Designing a minibinder against a Trm112 family protein

The target is a Trm112 family protein from the PVC group of bacteria.

Target sequence: MIDKELLDLLCCPETGSPLVEADGALLARLNEAIAAGRVKNRAGDTVAAALAGGLVAGGANLLYPIIEDLPVMLIDEAIPLAPIGKQPDRPGGCDSSETAIRGQQSAVGGGGE

Starting binder sequence: MSERKRRTYKILKEMEKDFVKNPKFYSEERLIKIIELLAKKFGLEEFIEEFKKKIKEAYKKLN

Folding the sequences together gives this model.
């Protein structure tokens, strides 16, 4: 888990977009694609190791990997999410994106106990 | 210096270069705070002055 103070200071170095921690659903999809050899970073290098975390620049549709608790905020190491699909979200109409970030379909229901 | 510490130093150095490429997103003060937090977290306190010096030089060139 990344420090909140640090997260609040960081933004996408390319676009200035705010960052959020990647949720488990996104990481699972990304790691499946990594295992299949389908993930390349912005430098064109194939990502070979599964990621335990990442910081998502939603407006830029990019993920910056977290490696050994270090957020690697390098433009060339960022992973474009277009081939993977970004975190599920509703276009504009729903409530706050914070609700969507929790990834709850109401059917999952766990947050309400 | 340990291998992990050396790798982290290299990564921070490269990140600093990327951050100063778009100074409109990272002010000098903001970037210094980020570097201080990361260096302290990863045991690179002895390099903080070096990183700060390079940040100040880079922003001076942008004037």
């Amino acid at each position: 888990m990344i420090d909140k103070e640090l997260l609040d200071l960081l933004c996408c170095p390319e676009t200035g977009s705010p960052l959020v921690e990647a949720d488990g659903a996104l990481l699972a999809r990304l790691n499946e694609a990594i295992a299949a050899g389908r993930v390349k970073n912005r430098a064109g290098d194939t990502v070979a190791a599964a990621l335990a975390g990442g910081l998502v620049a939603g407006g830029a549709n990019l993920l910056y990997p977290i490696i050994e608790d270090l957020p690697v905020m390098l433009i060339d190491e960022a992973i474009p999410l277009a081939p993977i699909g970004k975190q599920p979200d509703r276009p504009g109409g729903c409530d706050s994106s914070e609700t969507a970030i929790r990834g709850q379909q109401s059917a999952v229901g766990g947050g309400g106990e | 210096m340990s291998e992990r510490k050396r790798r982290t130093y290299k990564i921070l150095k490269e990140m600093e270069k990327d951050f100063v490429k778009n100074p409109k997103f990272y002010s000098e003060e903001r970037l210094i705070k980020i570097i201080e937090l990361l260096a302290k977290k990863f045991g690179l306190e002895e390099f903080i002055e070096e990183f700060k010096k390079k940040i100040k030089e880079a922003y001076k060139k942008l004037n």

Every structure and binding effect described here comes from computation rather than measurement.

Step 1. Applying p.Arg4Asn, p.Glu14Gln, p.Phe19Met and p.Leu37Asn to the starting binder, the initial working design, is expected to make little difference. In the binder's first helix, Asn4 replaces a salt bridge to target Glu68 with a hydrogen bond, Gln14 still meets target Leu74, and Met19 keeps target Met73 but loses Pro13. In the second helix, Asn37 keeps target Leu6 but loses Glu5. These thinner contacts seem tolerated, and the working design stays.

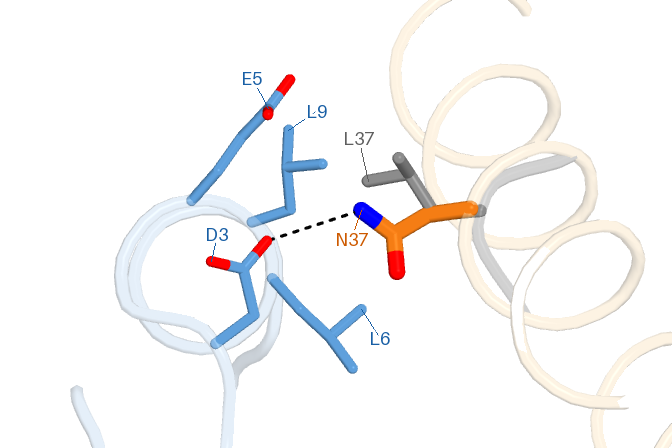
The p.Leu37Asn mutation near target Asp3, Glu5, Leu6 and Leu9, with the old side chain gray, the new one orange and target residues blue. Dashes in these pictures mark polar contacts in a single prediction; only those that persist from model to model count as bonds in the text.

Step 2. With p.Asp18Glu, p.Phe19His and p.Phe25Tyr, no appreciable change is expected. Glu18 retains the hydrogen bond to the backbone of target Ile75 and also reaches Leu74. His19 trades nonpolar contact with target Met73 for a bond to its backbone. In the loop between the binder's helices, Tyr25 adds a hydrogen bond to the backbone of target Thr15. New polar bonds must repay the cost of displacing water, which may explain the even result. None of the mutations is kept.

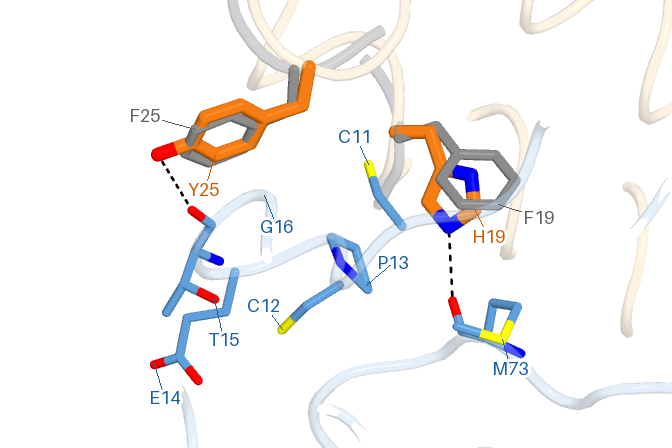
The p.Phe25Tyr and p.Phe19His mutations beside target Cys11 to Gly16 and Met73.

Step 3. The combination p.Phe25Trp, p.Tyr26Phe and p.Arg30Val is expected to be roughly neutral. Trp25 gains target Cys11 while losing Glu14. Without a hydroxyl, Phe26 forfeits the hydrogen bond to the backbone of target Cys11 and also loses Leu10, but still lies against Cys11 and Pro13. Val30, in the second helix, touches target Leu9 without bonding to its backbone. Apparently these bonds are dispensable while the rings remain. The working design is unchanged.

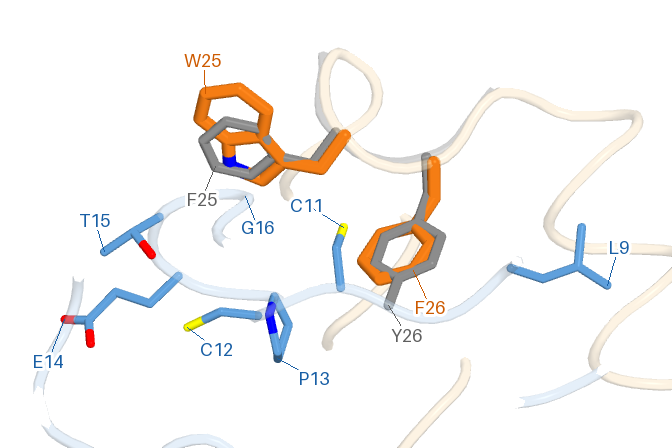
The p.Phe25Trp and p.Tyr26Phe mutations beside target Leu9 and Cys11 to Gly16.

Step 4. Together, p.Glu14Asp, p.Asn22Tyr, p.Arg30Asp and p.Leu38Trp are expected to hurt. Asp14 stays against target Leu74, but Tyr22 in the binder's loop abandons a backbone hydrogen bond with target Pro13 and turns to Ile75. Asp30 only grazes target Leu9. Trp38, in the second helix, adds target Leu10 and Leu70 to Leu6 and Pro71. Its broader reach may not offset the lost bonds and an extra negative charge facing an acidic surface. The set is discarded.

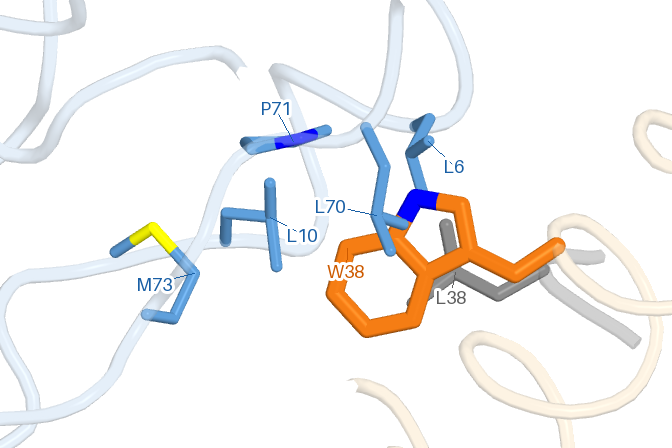
The p.Leu38Trp mutation among target Leu6, Leu10, Leu70, Pro71 and Met73.

Step 5. Introducing p.Glu14Asn, p.Tyr26His and p.Lys41Gln is expected to leave binding much as it is. Asn14 still touches target Leu74. The smaller ring of His26 loses target Leu10 and Pro13 yet preserves both the contact and the backbone hydrogen bond with Cys11. Position 41, in the second helix, is only marginally near target Asp69 before and after. Histidine seems a passable substitute at 26, but the working design stays.

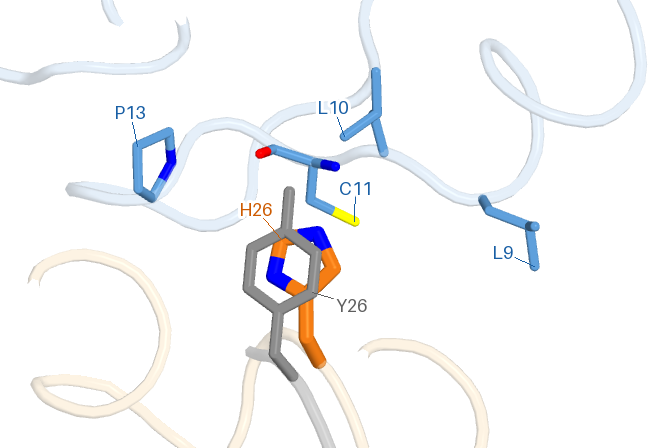
The p.Tyr26His mutation beside target Leu9, Leu10, Cys11 and Pro13.

Step 6. The mutations p.Asp18Val, p.Phe25Tyr and p.Leu31Thr are expected to help greatly. Val18 gives up the backbone hydrogen bond to target Ile75 and nestles among Pro13, Leu74 and Ile75, a nonpolar patch that should suit valine better than a charged group. Tyr25 bonds to the backbone of target Thr15 and extends its coverage of Glu14 to Gly16 onto Pro13. Position 31 has no lasting target contact either way. Since Tyr25 also appears in the neutral step 2, Val18 is a plausible contributor, though its effect is not isolated. This becomes the working design.

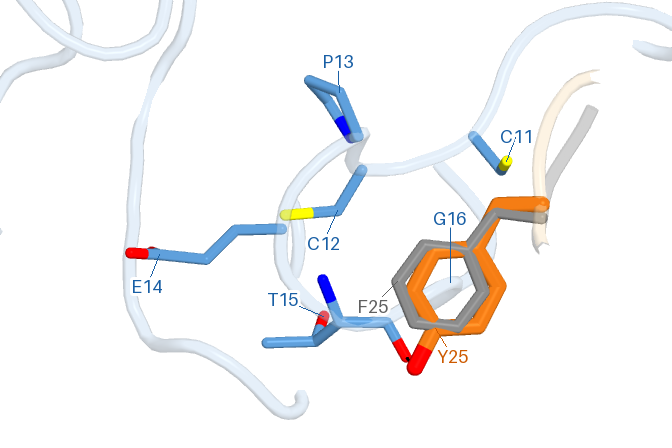
The p.Phe25Tyr mutation beside target Cys11 to Gly16.

Step 7. Pairing p.Tyr25Phe with p.Phe42Tyr is expected to hurt. Phe25 loses the bond to target Thr15 and the contact with Pro13. In the second helix, Tyr42 gains hydrogen bonds to the backbone of target Glu68, Asp69 and Leu70, but no longer rests against Asp69. Binder Arg30 and Leu38 also lose their close fit with target Leu9 and Pro71, respectively. The added bonds apparently fail to compensate, and neither mutation is kept.

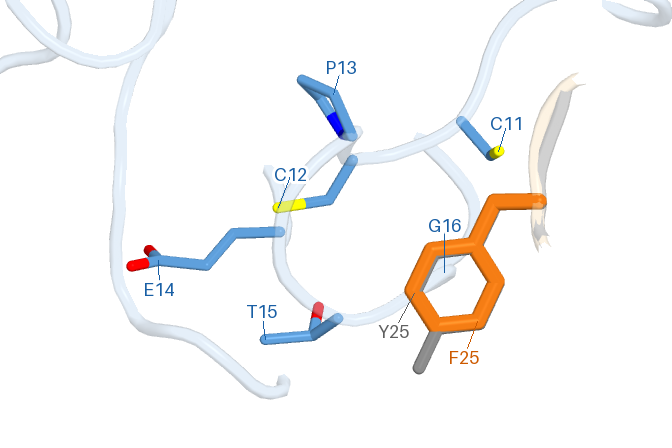
The p.Tyr25Phe mutation beside target Cys11 to Gly16.

Step 8. A large loss is expected from p.Arg7Asp, p.Phe19Leu, p.Tyr25Met and p.Lys33Tyr. In the first helix, Asp7 removes a salt bridge to target Glu68, and Leu19 loses hold of target Met73. Met25 meets only target Cys11 and Gly16, giving up the ring's broad coverage and its hydrogen bond. Tyr33, in the second helix, keeps target Leu9 and gains a bond to Glu5, probably too little to balance these losses. The working design stands.

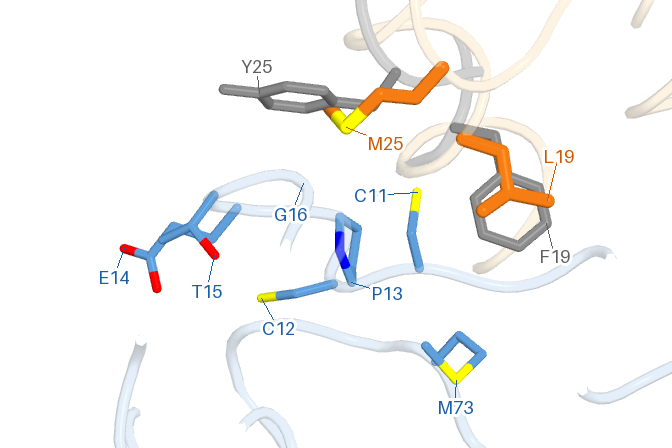
The p.Tyr25Met and p.Phe19Leu mutations beside target Cys11 to Gly16 and Met73.

Step 9. Two first-helix mutations, p.Thr8Trp and p.Leu12Phe, are expected to hurt badly. Thr8 sits against target Leu70, whereas Trp8 merely brushes it and Glu68. Phe12 reaches target Leu70 more fully than leucine does, but binder Ile11 loses target Val72. The large rings may crowd the helix, although these modest contact changes hardly explain so large a drop. Both are dropped.

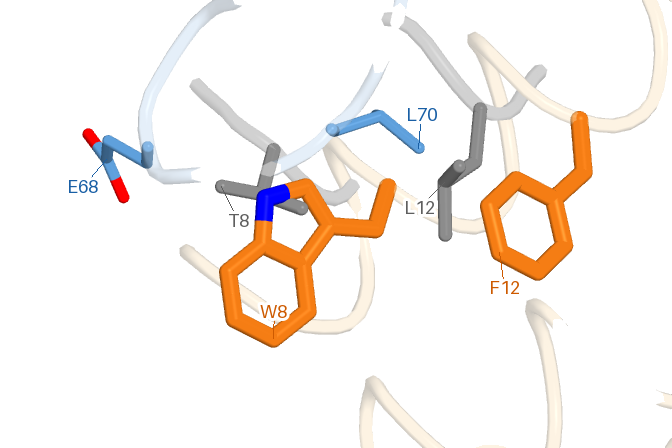
The p.Thr8Trp and p.Leu12Phe mutations near target Glu68 and Leu70.

Step 10. The set p.Thr8Val, p.Pro23Ser, p.Lys24Gln and p.Leu37Met is expected to help. Val8 keeps threonine's shape and its contact with target Leu70, but offers that nonpolar neighbor a methyl group in place of a hydroxyl. Flexible Met37 keeps target Glu5 and recovers Leu6, lost in step 6. Loop positions 23 and 24 form no persistent target contacts before or after. Better nonpolar fit is a likely explanation, though no single mutation can be credited. All four enter the working design.

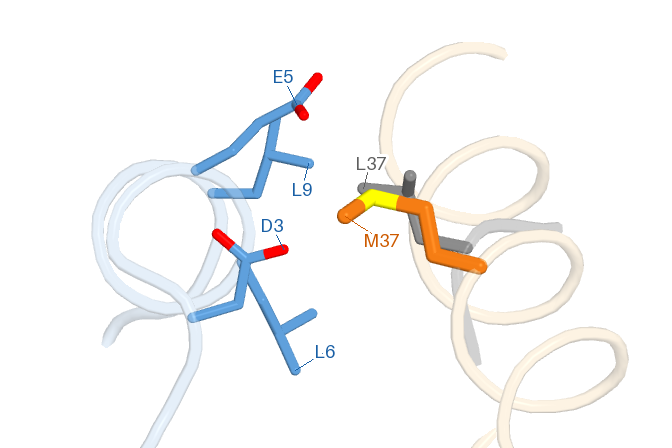
The p.Leu37Met mutation near target Asp3, Glu5, Leu6 and Leu9.

Step 11. Adding p.Glu14Arg and p.Ala39Leu is also expected to help. Arg14 still lies along target Leu74 and now forms a salt bridge with Glu77. Glutamine, aspartate and asparagine at this position all touch target Leu74 without that bridge, so the positive charge is a reasonable source of the gain. Position 39 stays clear of the target, but leucine could act through the second helix itself. Both mutations are carried forward.

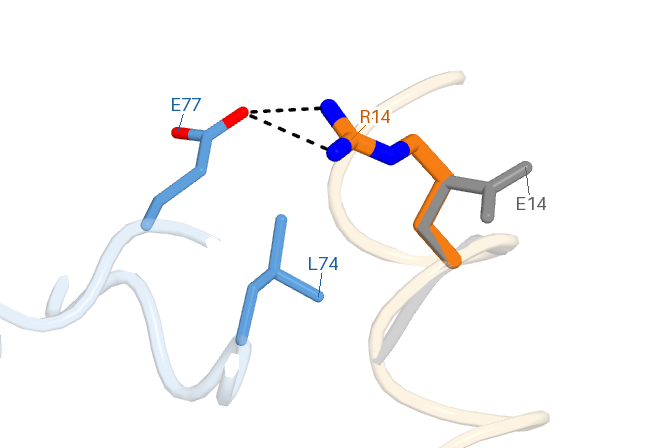
The p.Glu14Arg mutation beside target Leu74 and Glu77.

Step 12. Combining p.Arg7Thr, p.Val18Lys and p.Lys33Arg is expected to hurt severely. Thr7 loses the salt bridge to target Glu68. Lys18 retains target Leu74 but leaves Pro13 and Ile75, consistent with that patch preferring a compact nonpolar group. Arg33 keeps target Leu9 and gains a salt bridge to Glu5, which does not rescue the set. The working design is retained.

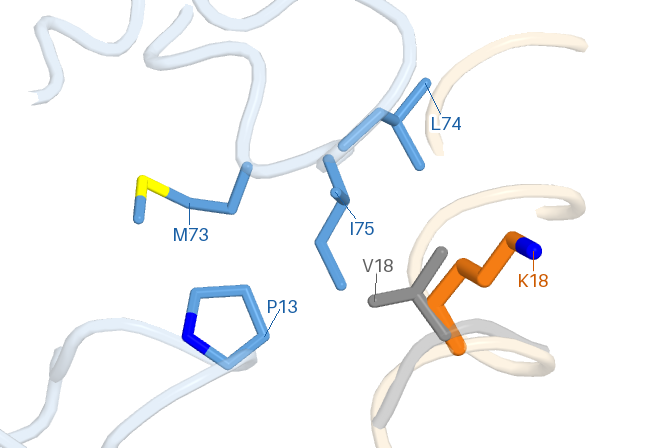
The p.Val18Lys mutation near target Pro13, Met73, Leu74 and Ile75.

Step 13. For p.Tyr26Asn with p.Ile34Glu, the expected harm is large. Asn26 scarcely reaches target Cys11, losing both the backbone bond and Pro13, and neighboring binder Tyr25 loses target Pro13 and its bond to Thr15. In the second helix, Glu34 loses target Leu9 and places a charge beside nonpolar Leu10, which is probably costly. Neither mutation is adopted.

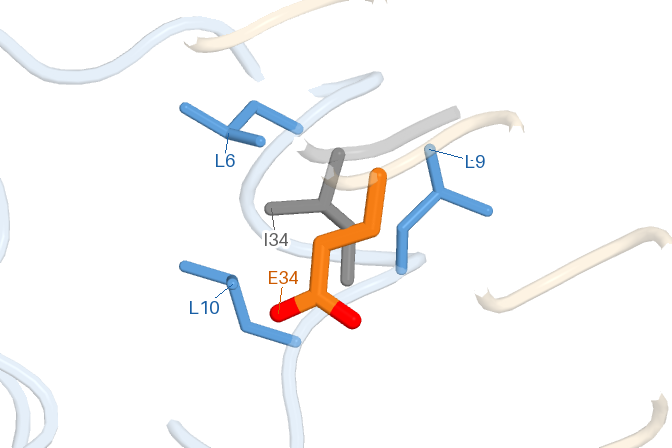
The p.Ile34Glu mutation near target Leu6, Leu9 and Leu10.

Step 14. The pair p.Arg4His and p.Tyr26Met is expected to hurt markedly. His4 loses the salt bridge to target Glu68, while Met26 keeps only a contact with target Cys11. The binder shifts: its Arg7 also leaves target Glu68, and its Arg14 and Met15 replace Val8 and Ile11 against target Leu70. Given the tolerance of Phe26 and His26, the binder may need a ring here, though His4 could share the blame. The working design stays.

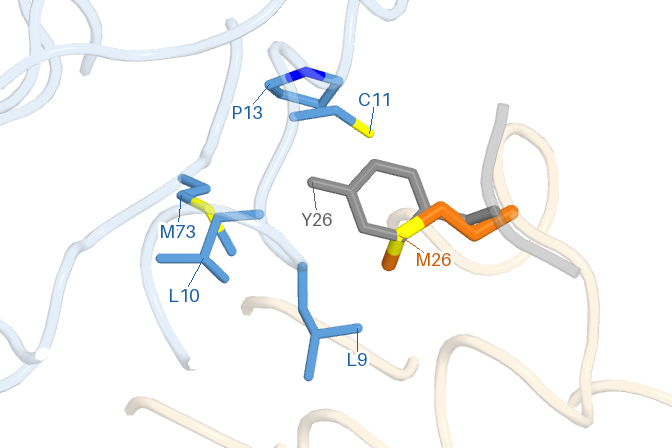
The p.Tyr26Met mutation near target Leu9, Leu10, Cys11, Pro13 and Met73.

Step 15. Changing the first helix with p.Arg7Glu, p.Val8Thr, p.Met15Tyr and p.Phe19Tyr is expected to hurt greatly. Glu7 replaces the salt bridge to target Glu68 with a like charge, and Thr8 returns a hydroxyl to the vicinity of target Leu70. Tyr15 keeps target Met73 and Leu74 and adds backbone bonds to Pro71 and Met73, but Tyr19 now only skims Met73. Every set that removes Arg7 fares far worse, suggesting that its bridge matters, although it never changes alone. These mutations are discarded.

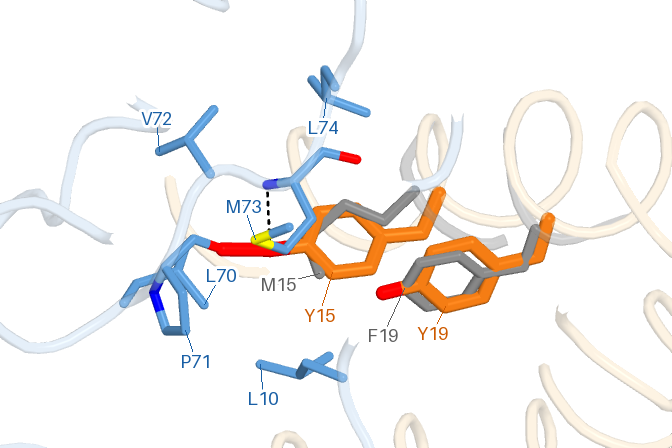
The p.Met15Tyr and p.Phe19Tyr mutations near target Leu10 and Leu70 to Leu74.

Step 16. With p.Arg14Glu, p.Asn22Leu, p.Tyr25Thr and p.Leu38Tyr, binding is expected to suffer heavily. Glu14 loses the bridge to target Glu77. Leu22 still touches target Pro13, but small Thr25 meets only Cys11, vacating the stretch from Pro13 to Gly16. Tyr38 keeps leucine's partners and adds a bond to the backbone of target Pro71. Binder Val18, Tyr26 and Lys41 lose their links to target Ile75, Pro13 and Asp69, respectively, suggesting a general loosening. The set is not kept.

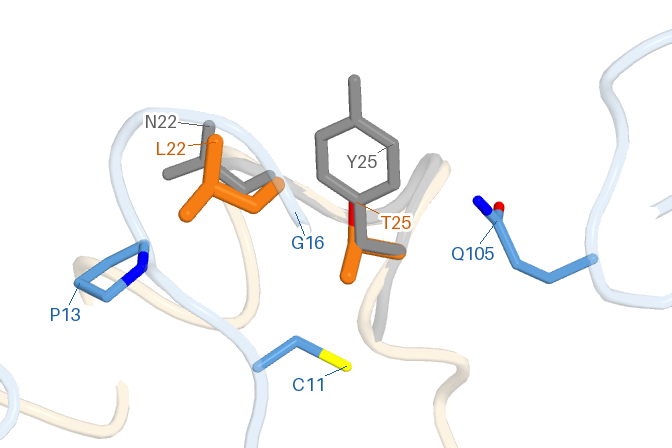
The p.Tyr25Thr and p.Asn22Leu mutations near target Cys11, Pro13, Gly16 and Gln105, with the old binder overlaid on the new pose.

The best design overall is the working design from step 11, which combines the mutations of steps 6, 10 and 11. It is predicted to bind far better than the starting binder, and its interface is modelled with confidence.

Final binder sequence: MSERKRRVYKILKRMEKVFVKNSQYYSEERTIKIIEMLLKKFGLEEFIEEFKKKIKEAYKKLN

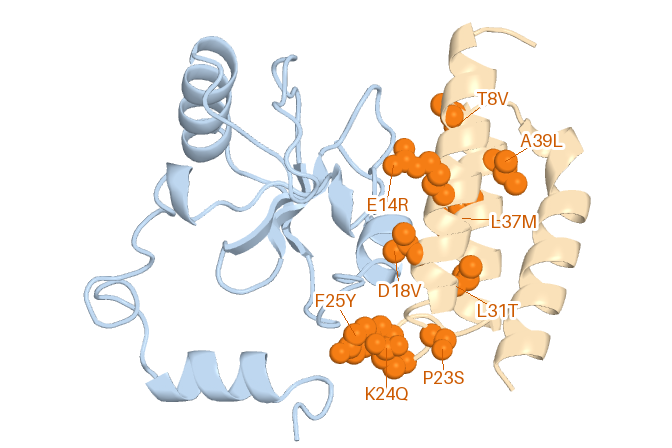
The whole final complex, with the target pale blue, the binder pale orange and side chains that differ from the start shown as orange spheres.

The predictions favor a binder that covers this target's nonpolar surface and pairs positive charges with the acids at its edges, although the mutations come in groups and each preference is an inference. In the binder's first helix, they favor arginine at 7 and 4 for target Glu68, with 7 seemingly less replaceable, and arginine at 14 for target Glu77. Compact valines suit position 8, against target Leu70, and position 18, among target Pro13, Leu74 and Ile75. Binder Ile11, Met15 and Phe19 cover target Leu70 and Val72 to Leu74.

In the binder's loop, the predictions favor rings at 25 and 26, with tyrosines both covering the target's Cys11 to Gly16 segment and bonding to its backbone. In the second helix, they favor nonpolar Ile34, Met37, Leu38 and Phe42 against target Leu6, Leu9, Leu10, Leu70 and Pro71.

They disfavor removing Arg7, replacing either loop ring with a nonaromatic side chain, placing charges at binder positions 18 or 34, and adding bulky rings at 8 and 12 together, or at 38. Extra hydrogen bonds are not expected to make up for lost nonpolar fit or broken salt bridges.